Client: What surface of the target does this antibody Fv cover?

Consultant: A short strand and the loops around it, on a bacterial metallothionein. Every structure and binding verdict here comes from computational prediction, and none from measurement.

Client: The target sequence is: MDNIELESELTCPECGHQVVETMPVDRCQFYYECEGCGALLRPKPGDCCVFCSFGTVPCPPIQQARAEGREGGCCS

The starting design is: VH: QVQLVQSGAEVKKPGASVKVSCKAFGYIFTWYVMHWVRQAPGQGLEWVGWIEPMGGLTNYAQKFQGRVTMTRDTSISTAYMELSRLRSDDTAVYYCAREDGDEPYALAMGYWGQGTMVTVSS VL: DIQMTQSPSSVSASVGDRVTIACRASQSIRNYLNWYQQRPGKAPQLLIYAASTLESGVPSRFSGSGSGTDFTLTINSLQPEDFATYYCQQSMSTRATFGGGTKLEIK

Consultant: Numbering runs sequentially along each chain, not by an antibody scheme. Binder residues carry VH or VL, and unprefixed residues are the target's. Each trial modifies the baseline, meaning the best design so far.

Client: Consider VH A106N with VL T94I. The alanine has no steady target contact, and the threonine rests against Y31 and L40. Does the pair raise, lower or preserve predicted binding?

Consultant: Raises it, so both mutations enter the baseline. The asparagine makes no steady contact either, the isoleucine keeps the threonine's partners, and VH L107 now reaches L40. A nonpolar side chain plausibly suits that greasy patch, though neither mutation is tested alone.

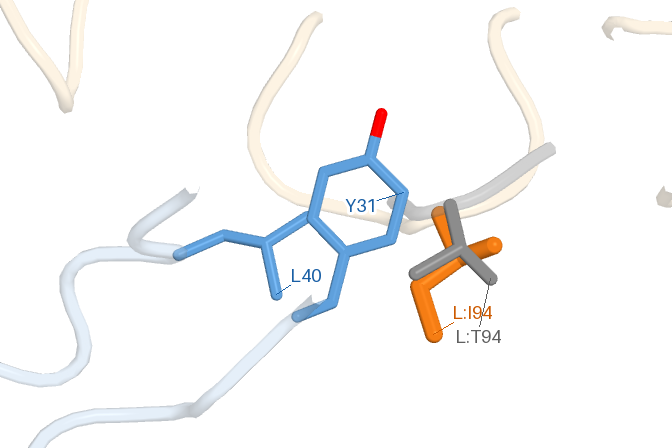
VL T94I beside target Y31 and L40, with the old side chain gray, the new one orange and target residues blue. Each close-up shows one of several predicted models, with close polar atoms joined by dashes; the text follows the consensus of the predictions, so the two can differ.

Client: I'm deciding whether to order VH E99W with VL M92V. The glutamate forms a salt bridge with R42, while the methionine grazes G38 and L40. Is predicted binding better or worse?

Consultant: Worse; it drops. The tryptophan lies against F30, Y31 and R42, and the valine stays peripheral. R42 gains a hydrogen bond from the VH G101 backbone but loses its bond to VH W31. The added packing probably cannot replace the charge pairing.

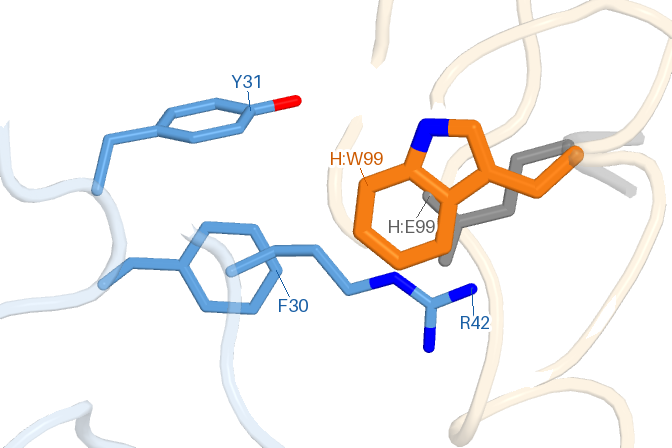
VH E99W with target F30, Y31 and R42.

Client: Suppose VH E99W, again replacing R42's salt-bridge partner, comes with VH Y105F, where the tyrosine touches P13, E14 and L41. Do we lose affinity?

Consultant: Yes, predicted affinity falls steeply. The variant has no reliable modelled placement, so its contacts are unknown. Losing the negative charge is a reasonable suspect.

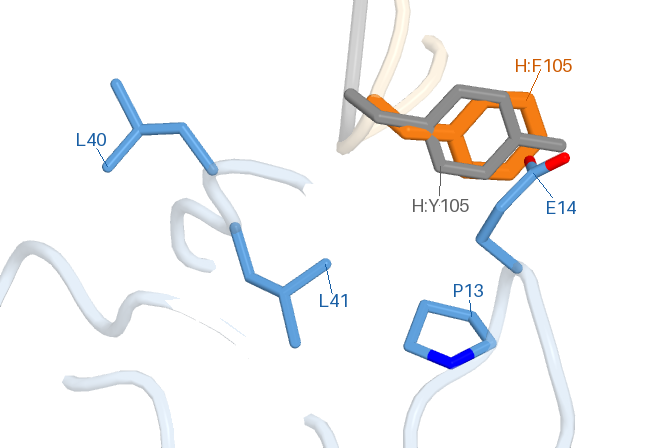
VH Y105F near target P13, E14, L40 and L41.

Client: VH W31 lies against P45 and G46, with its backbone hydrogen-bonded to R42, and VH Y105 meets P13, E14 and L41. Should VH W31L with VH Y105H be considered a downgrade?

Consultant: Yes, a large predicted downgrade. How it would sit is uncertain. Both side chains shrink, which might cost packing, but their effects cannot be separated.

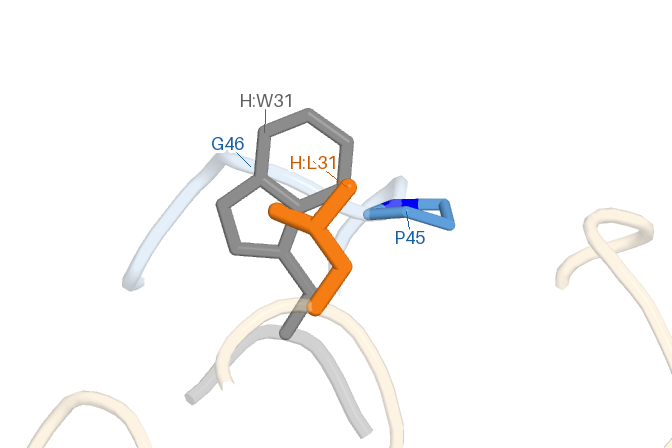
VH W31L beside target P45 and G46.

Client: Summarise the binding consequence of VH V33L with VL S93G. The valine contacts F30, and the serine just brushes L40.

Consultant: Reduced binding is predicted, with no dependable structure to explain it. Leucine might crowd the site, or glycine might loosen its loop.

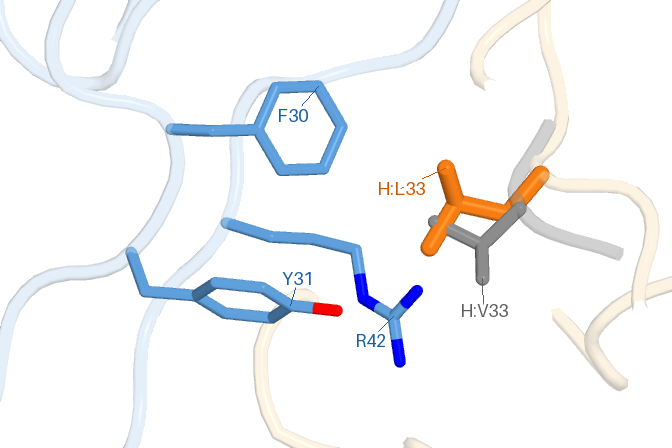
VH V33L near target F30, Y31 and R42.

Client: What do VH V33W and VH E99Y do to affinity? They replace the valine on F30 and the glutamate paired with R42.

Consultant: They reduce it in the prediction. The tryptophan meets Y31 and R42, and the tyrosine touches R42 without a salt bridge. R42 bonds to the backbones of VH G101 and VH E103 instead of VH W31, VH L57 reaches F30, and VH M54 leaves G46. This rearrangement apparently fails to make up for what is lost.

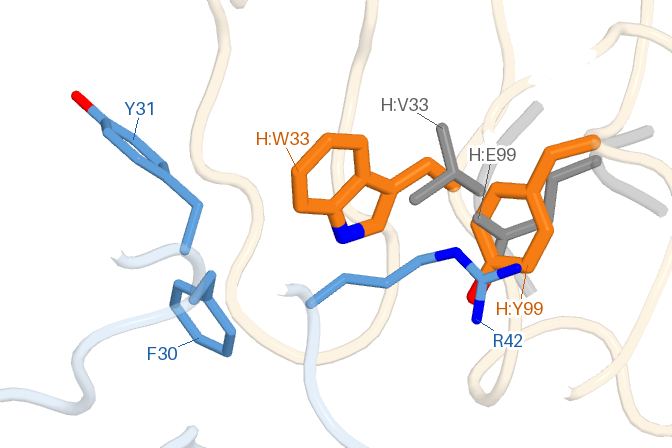
VH V33W and VH E99Y with target F30, Y31 and R42.

Client: Consider VH E52N with VL I94L. The glutamate sits against F30, the isoleucine against Y31 and L40. Is binding raised, lowered or preserved?

Consultant: Sharply lowered, the prediction says. No trustworthy arrangement emerges, so contacts cannot explain why such modest substitutions cost so much.

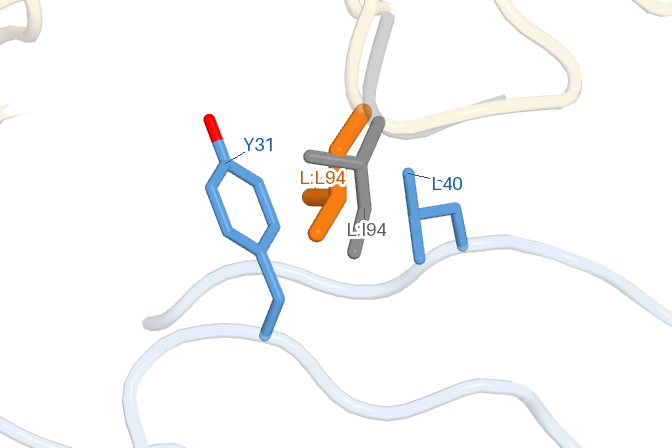
VL I94L beside target Y31 and L40.

Client: I'm weighing VH W31L with VH V33M, changing the tryptophan that meets P45, G46 and R42 and the valine on F30. Better or worse than the baseline?

Consultant: Far worse for expected binding, and the complex is too uncertain to read. VH W31L is now shared by two poor variants, which casts suspicion on it without isolating it.

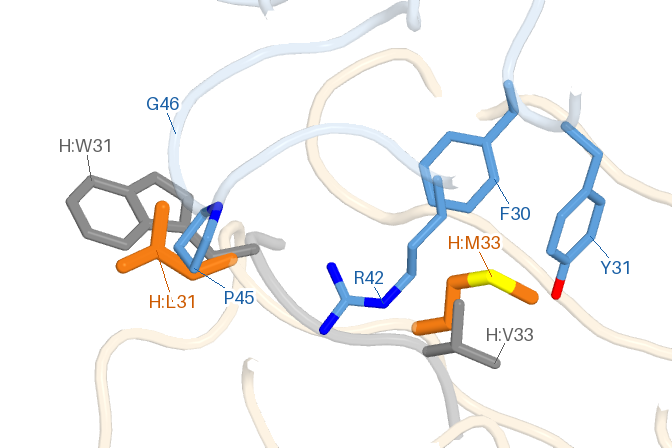
VH W31L and VH V33M among target F30, Y31, R42, P45 and G46.

Client: VH E99 pairs with R42, while VL R30 touches C37 and hydrogen-bonds to its backbone. If we make VH E99D and VL R30I, do we lose affinity?

Consultant: Yes, computed affinity falls a long way, and the geometry is unresolved. Aspartate keeps the charge but may be too short to pair well with R42.

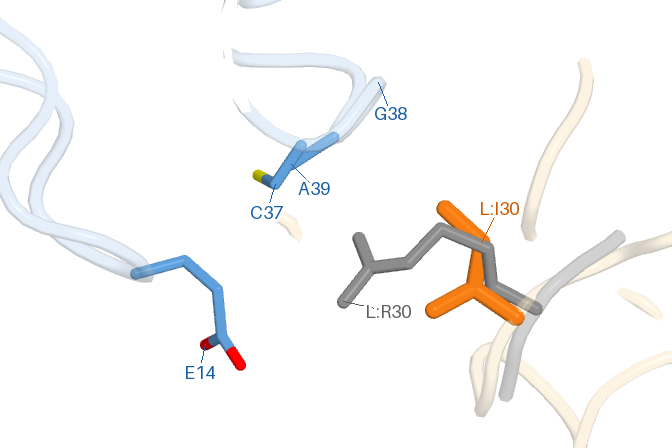
VL R30I near target E14, C37, G38 and A39.

Client: Would VH P104V with VH L107Y count as a downgrade? The proline contacts P13 and F54, and the leucine contacts L40 and R42.

Consultant: No, essentially a lateral move in predicted binding, so the baseline stays. Valine keeps P13 and tyrosine keeps R42. R42 loses its VH W31 bond and its packing with VH E99, but bonds to the VL S91 backbone. VL R30 also forms a salt bridge with E14, and VH L57 meets F30. Gains and losses seem to cancel.

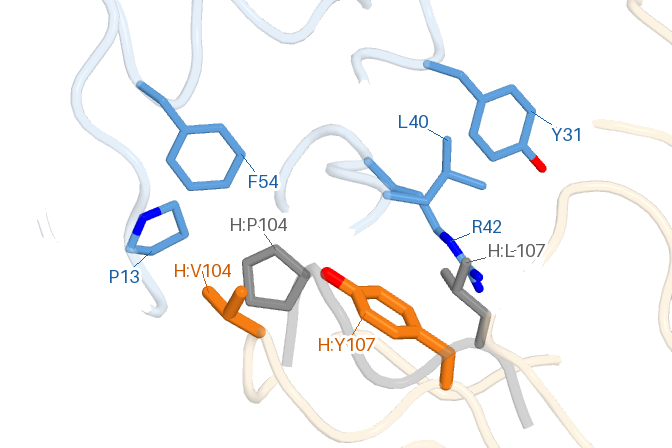
VH P104V and VH L107Y with target P13, Y31, L40, R42 and F54.

Client: Sum up the effect of VH E52K with VH G55L. The glutamate leans on F30, and the glycine has no consistent partner.

Consultant: Greatly reduced predicted binding, with no credible bound structure. Lysine may fit poorly beside F30, or the loop may need glycine's backbone freedom, but both are conjecture.

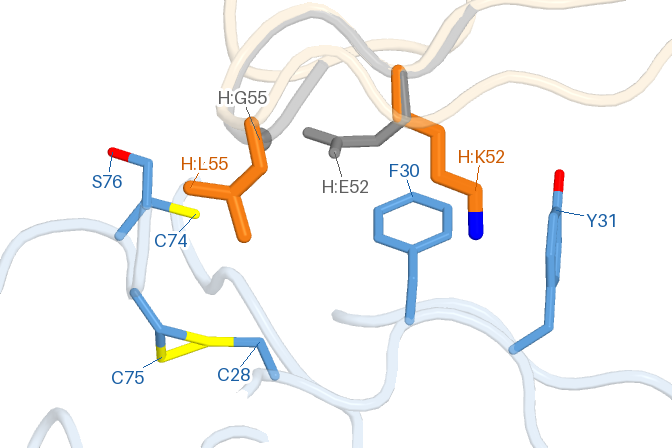
VH E52K and VH G55L, laid onto the earlier design's pose, near target C28, F30, Y31, C74, C75 and S76.

Client: What does VL R30I with VL M92S do to affinity? The arginine bonds to the C37 backbone, and the methionine skims G38 and L40.

Consultant: It raises predicted affinity, and both mutations join the baseline. The isoleucine settles against G38, as does VL Y32, while the serine only grazes L40. A compact nonpolar group may suit the exposed backbone at a glycine. This also suggests that VH E99D is the likelier problem in the earlier pairing with VL R30I.

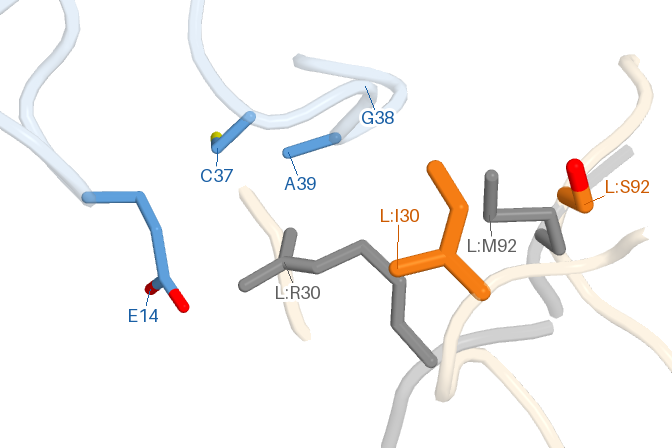
VL R30I and VL M92S with target E14, C37, G38 and A39.

Client: Consider VH W31L with VL S93I. The tryptophan covers P45 and G46 and bonds to R42, and the serine hardly reaches L40. Does binding rise, fall or hold?

Consultant: It is predicted to fall heavily. Leucine retains the backbone bond and P45 but loses G46, and the isoleucine stays marginal. Leucine probably cannot cover this loop as a broad ring does.

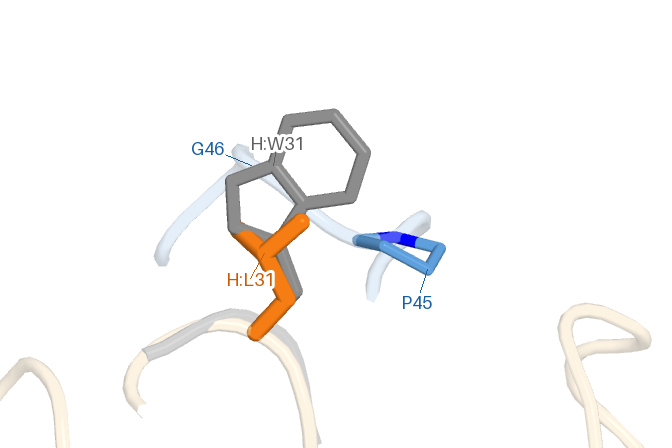
VH W31L against target P45 and G46.

Client: Would VH L107K with VL I94Y bind better or worse, if I order it? Both existing residues touch Y31 and L40, and the leucine also meets R42.

Consultant: Much worse, by prediction. Lysine hydrogen-bonds to the L40 backbone and lies against R42, while tyrosine keeps Y31 and L40. VH L57 gains F30, but R42 loses its VH W31 bond and VH E99 packing, and VL Y32 leaves G38. A positive charge beside arginine could be costly, as could the tyrosine's bulk.

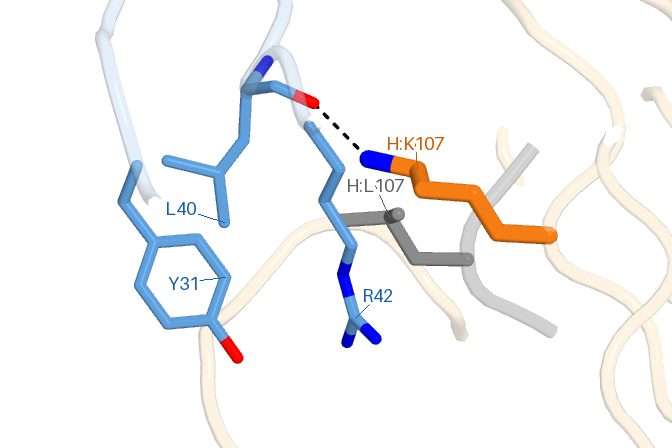
VH L107K with target Y31, L40 and R42.

Client: VH W31 rests on P45 and G46, VH P104 rests on P13 and F54, and both backbones bond to R42. If we make VH W31Y and VH P104V, do we lose affinity?

Consultant: Yes, modelled affinity falls. Both replacements keep the packing partners but lose the bonds to R42. VH L107 also leaves target Y31, and VL Y32 leaves G38. The loops may be seated less snugly.

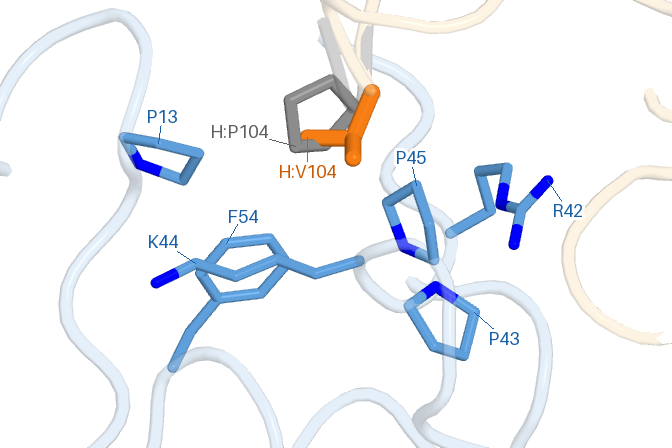
VH P104V near target P13, R42, P45 and F54.

Client: Is VH W31V with VL S93Q a downgrade? Again the tryptophan engages P45, G46 and R42, and the serine lightly brushes L40.

Consultant: Yes, a severe one in predicted binding. Valine keeps the same partners and glutamine remains at the fringe, so the contacts do not explain it. Valine may simply bury less surface.

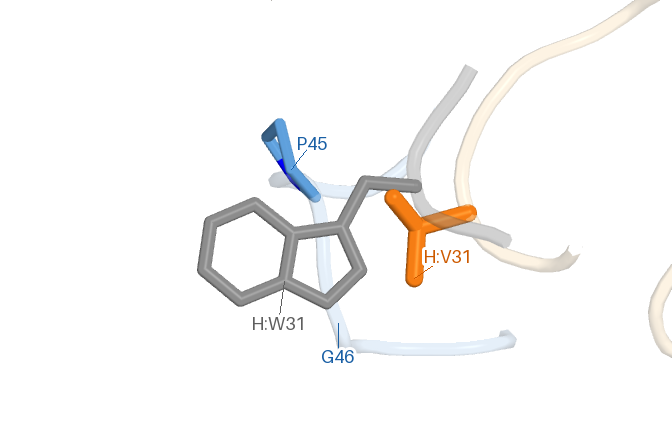
VH W31V beside target P45 and G46.

Client: What do VH E52I and VH Y105I do to affinity? The glutamate contacts F30, and the tyrosine both touches and hydrogen-bonds to E14.

Consultant: They raise predicted affinity, and both are carried forward. VH I52 sits against F30, and VH I105 touches E14 without the hydrogen bond, while VL Y32 loses G38. A hydrocarbon neighbour probably suits F30 better than a carboxylate does, but the gain belongs to the pair.

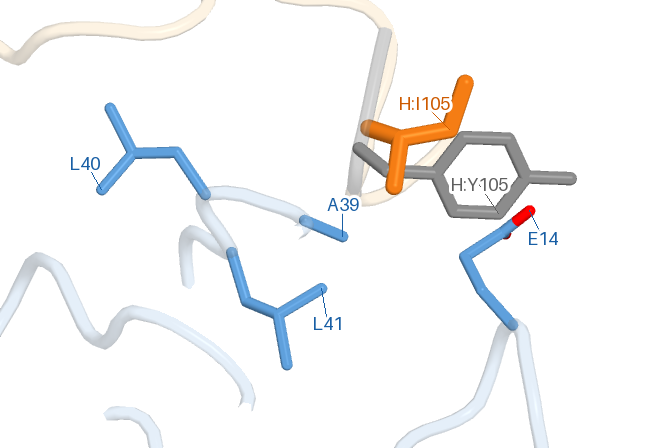
VH Y105I near target E14, A39, L40 and L41.

Client: Which design ranks highest overall?

Consultant: The one carrying VH E52I, VH Y105I, VH A106N, VL R30I, VL M92S and VL T94I. Its predicted binding is far better than the starting design's, and its interface is modelled with confidence.

Its sequence is: VH: QVQLVQSGAEVKKPGASVKVSCKAFGYIFTWYVMHWVRQAPGQGLEWVGWIIPMGGLTNYAQKFQGRVTMTRDTSISTAYMELSRLRSDDTAVYYCAREDGDEPINLAMGYWGQGTMVTVSS VL: DIQMTQSPSSVSASVGDRVTIACRASQSIINYLNWYQQRPGKAPQLLIYAASTLESGVPSRFSGSGSGTDFTLTINSLQPEDFATYYCQQSSSIRATFGGGTKLEIK

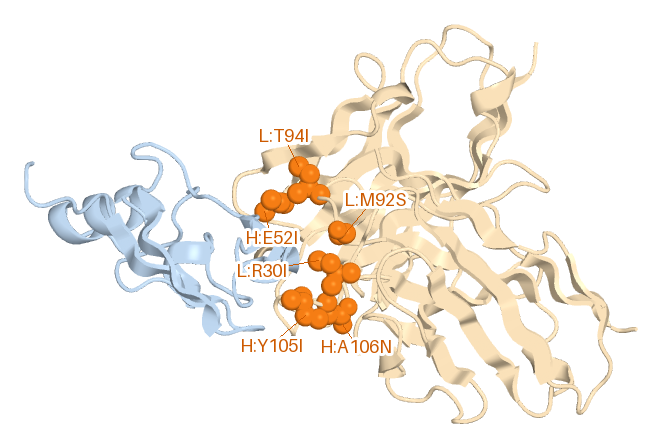
The whole final complex, with the target pale blue, the binder pale orange and side chains that differ from the start as orange spheres.

Client: So what does this target want from a binder?

Consultant: The predictions favor tryptophan at VH 31, spread over P45 and G46, and glutamate at VH 99, paired with R42. Every variant replacing either ranks lower, although mutations always come in pairs, so individual preferences are inferences.

Around F30, Y31 and L40 they favor nonpolar side chains of moderate size: VH V33, VH I52, VH L107 and VL I94. Isoleucine also appears suitable at VL 30, against G38, and at VH 105, beside E14. VH P104 covers P13 and F54. VH Y32, VH W50, VH M54 and VL Y32 complete the interface, but no trial varies them.

The predictions argue against shrinking VH 31, shortening or neutralising VH 99, and enlarging VH 33. They also disfavor the variants with lysine at VH 52 or VH 107, or with replacements for VL S93 or VL I94. Avoid judging by added contacts alone, since a large aromatic that touches more of this target still ranks lower when it displaces the salt bridge to R42.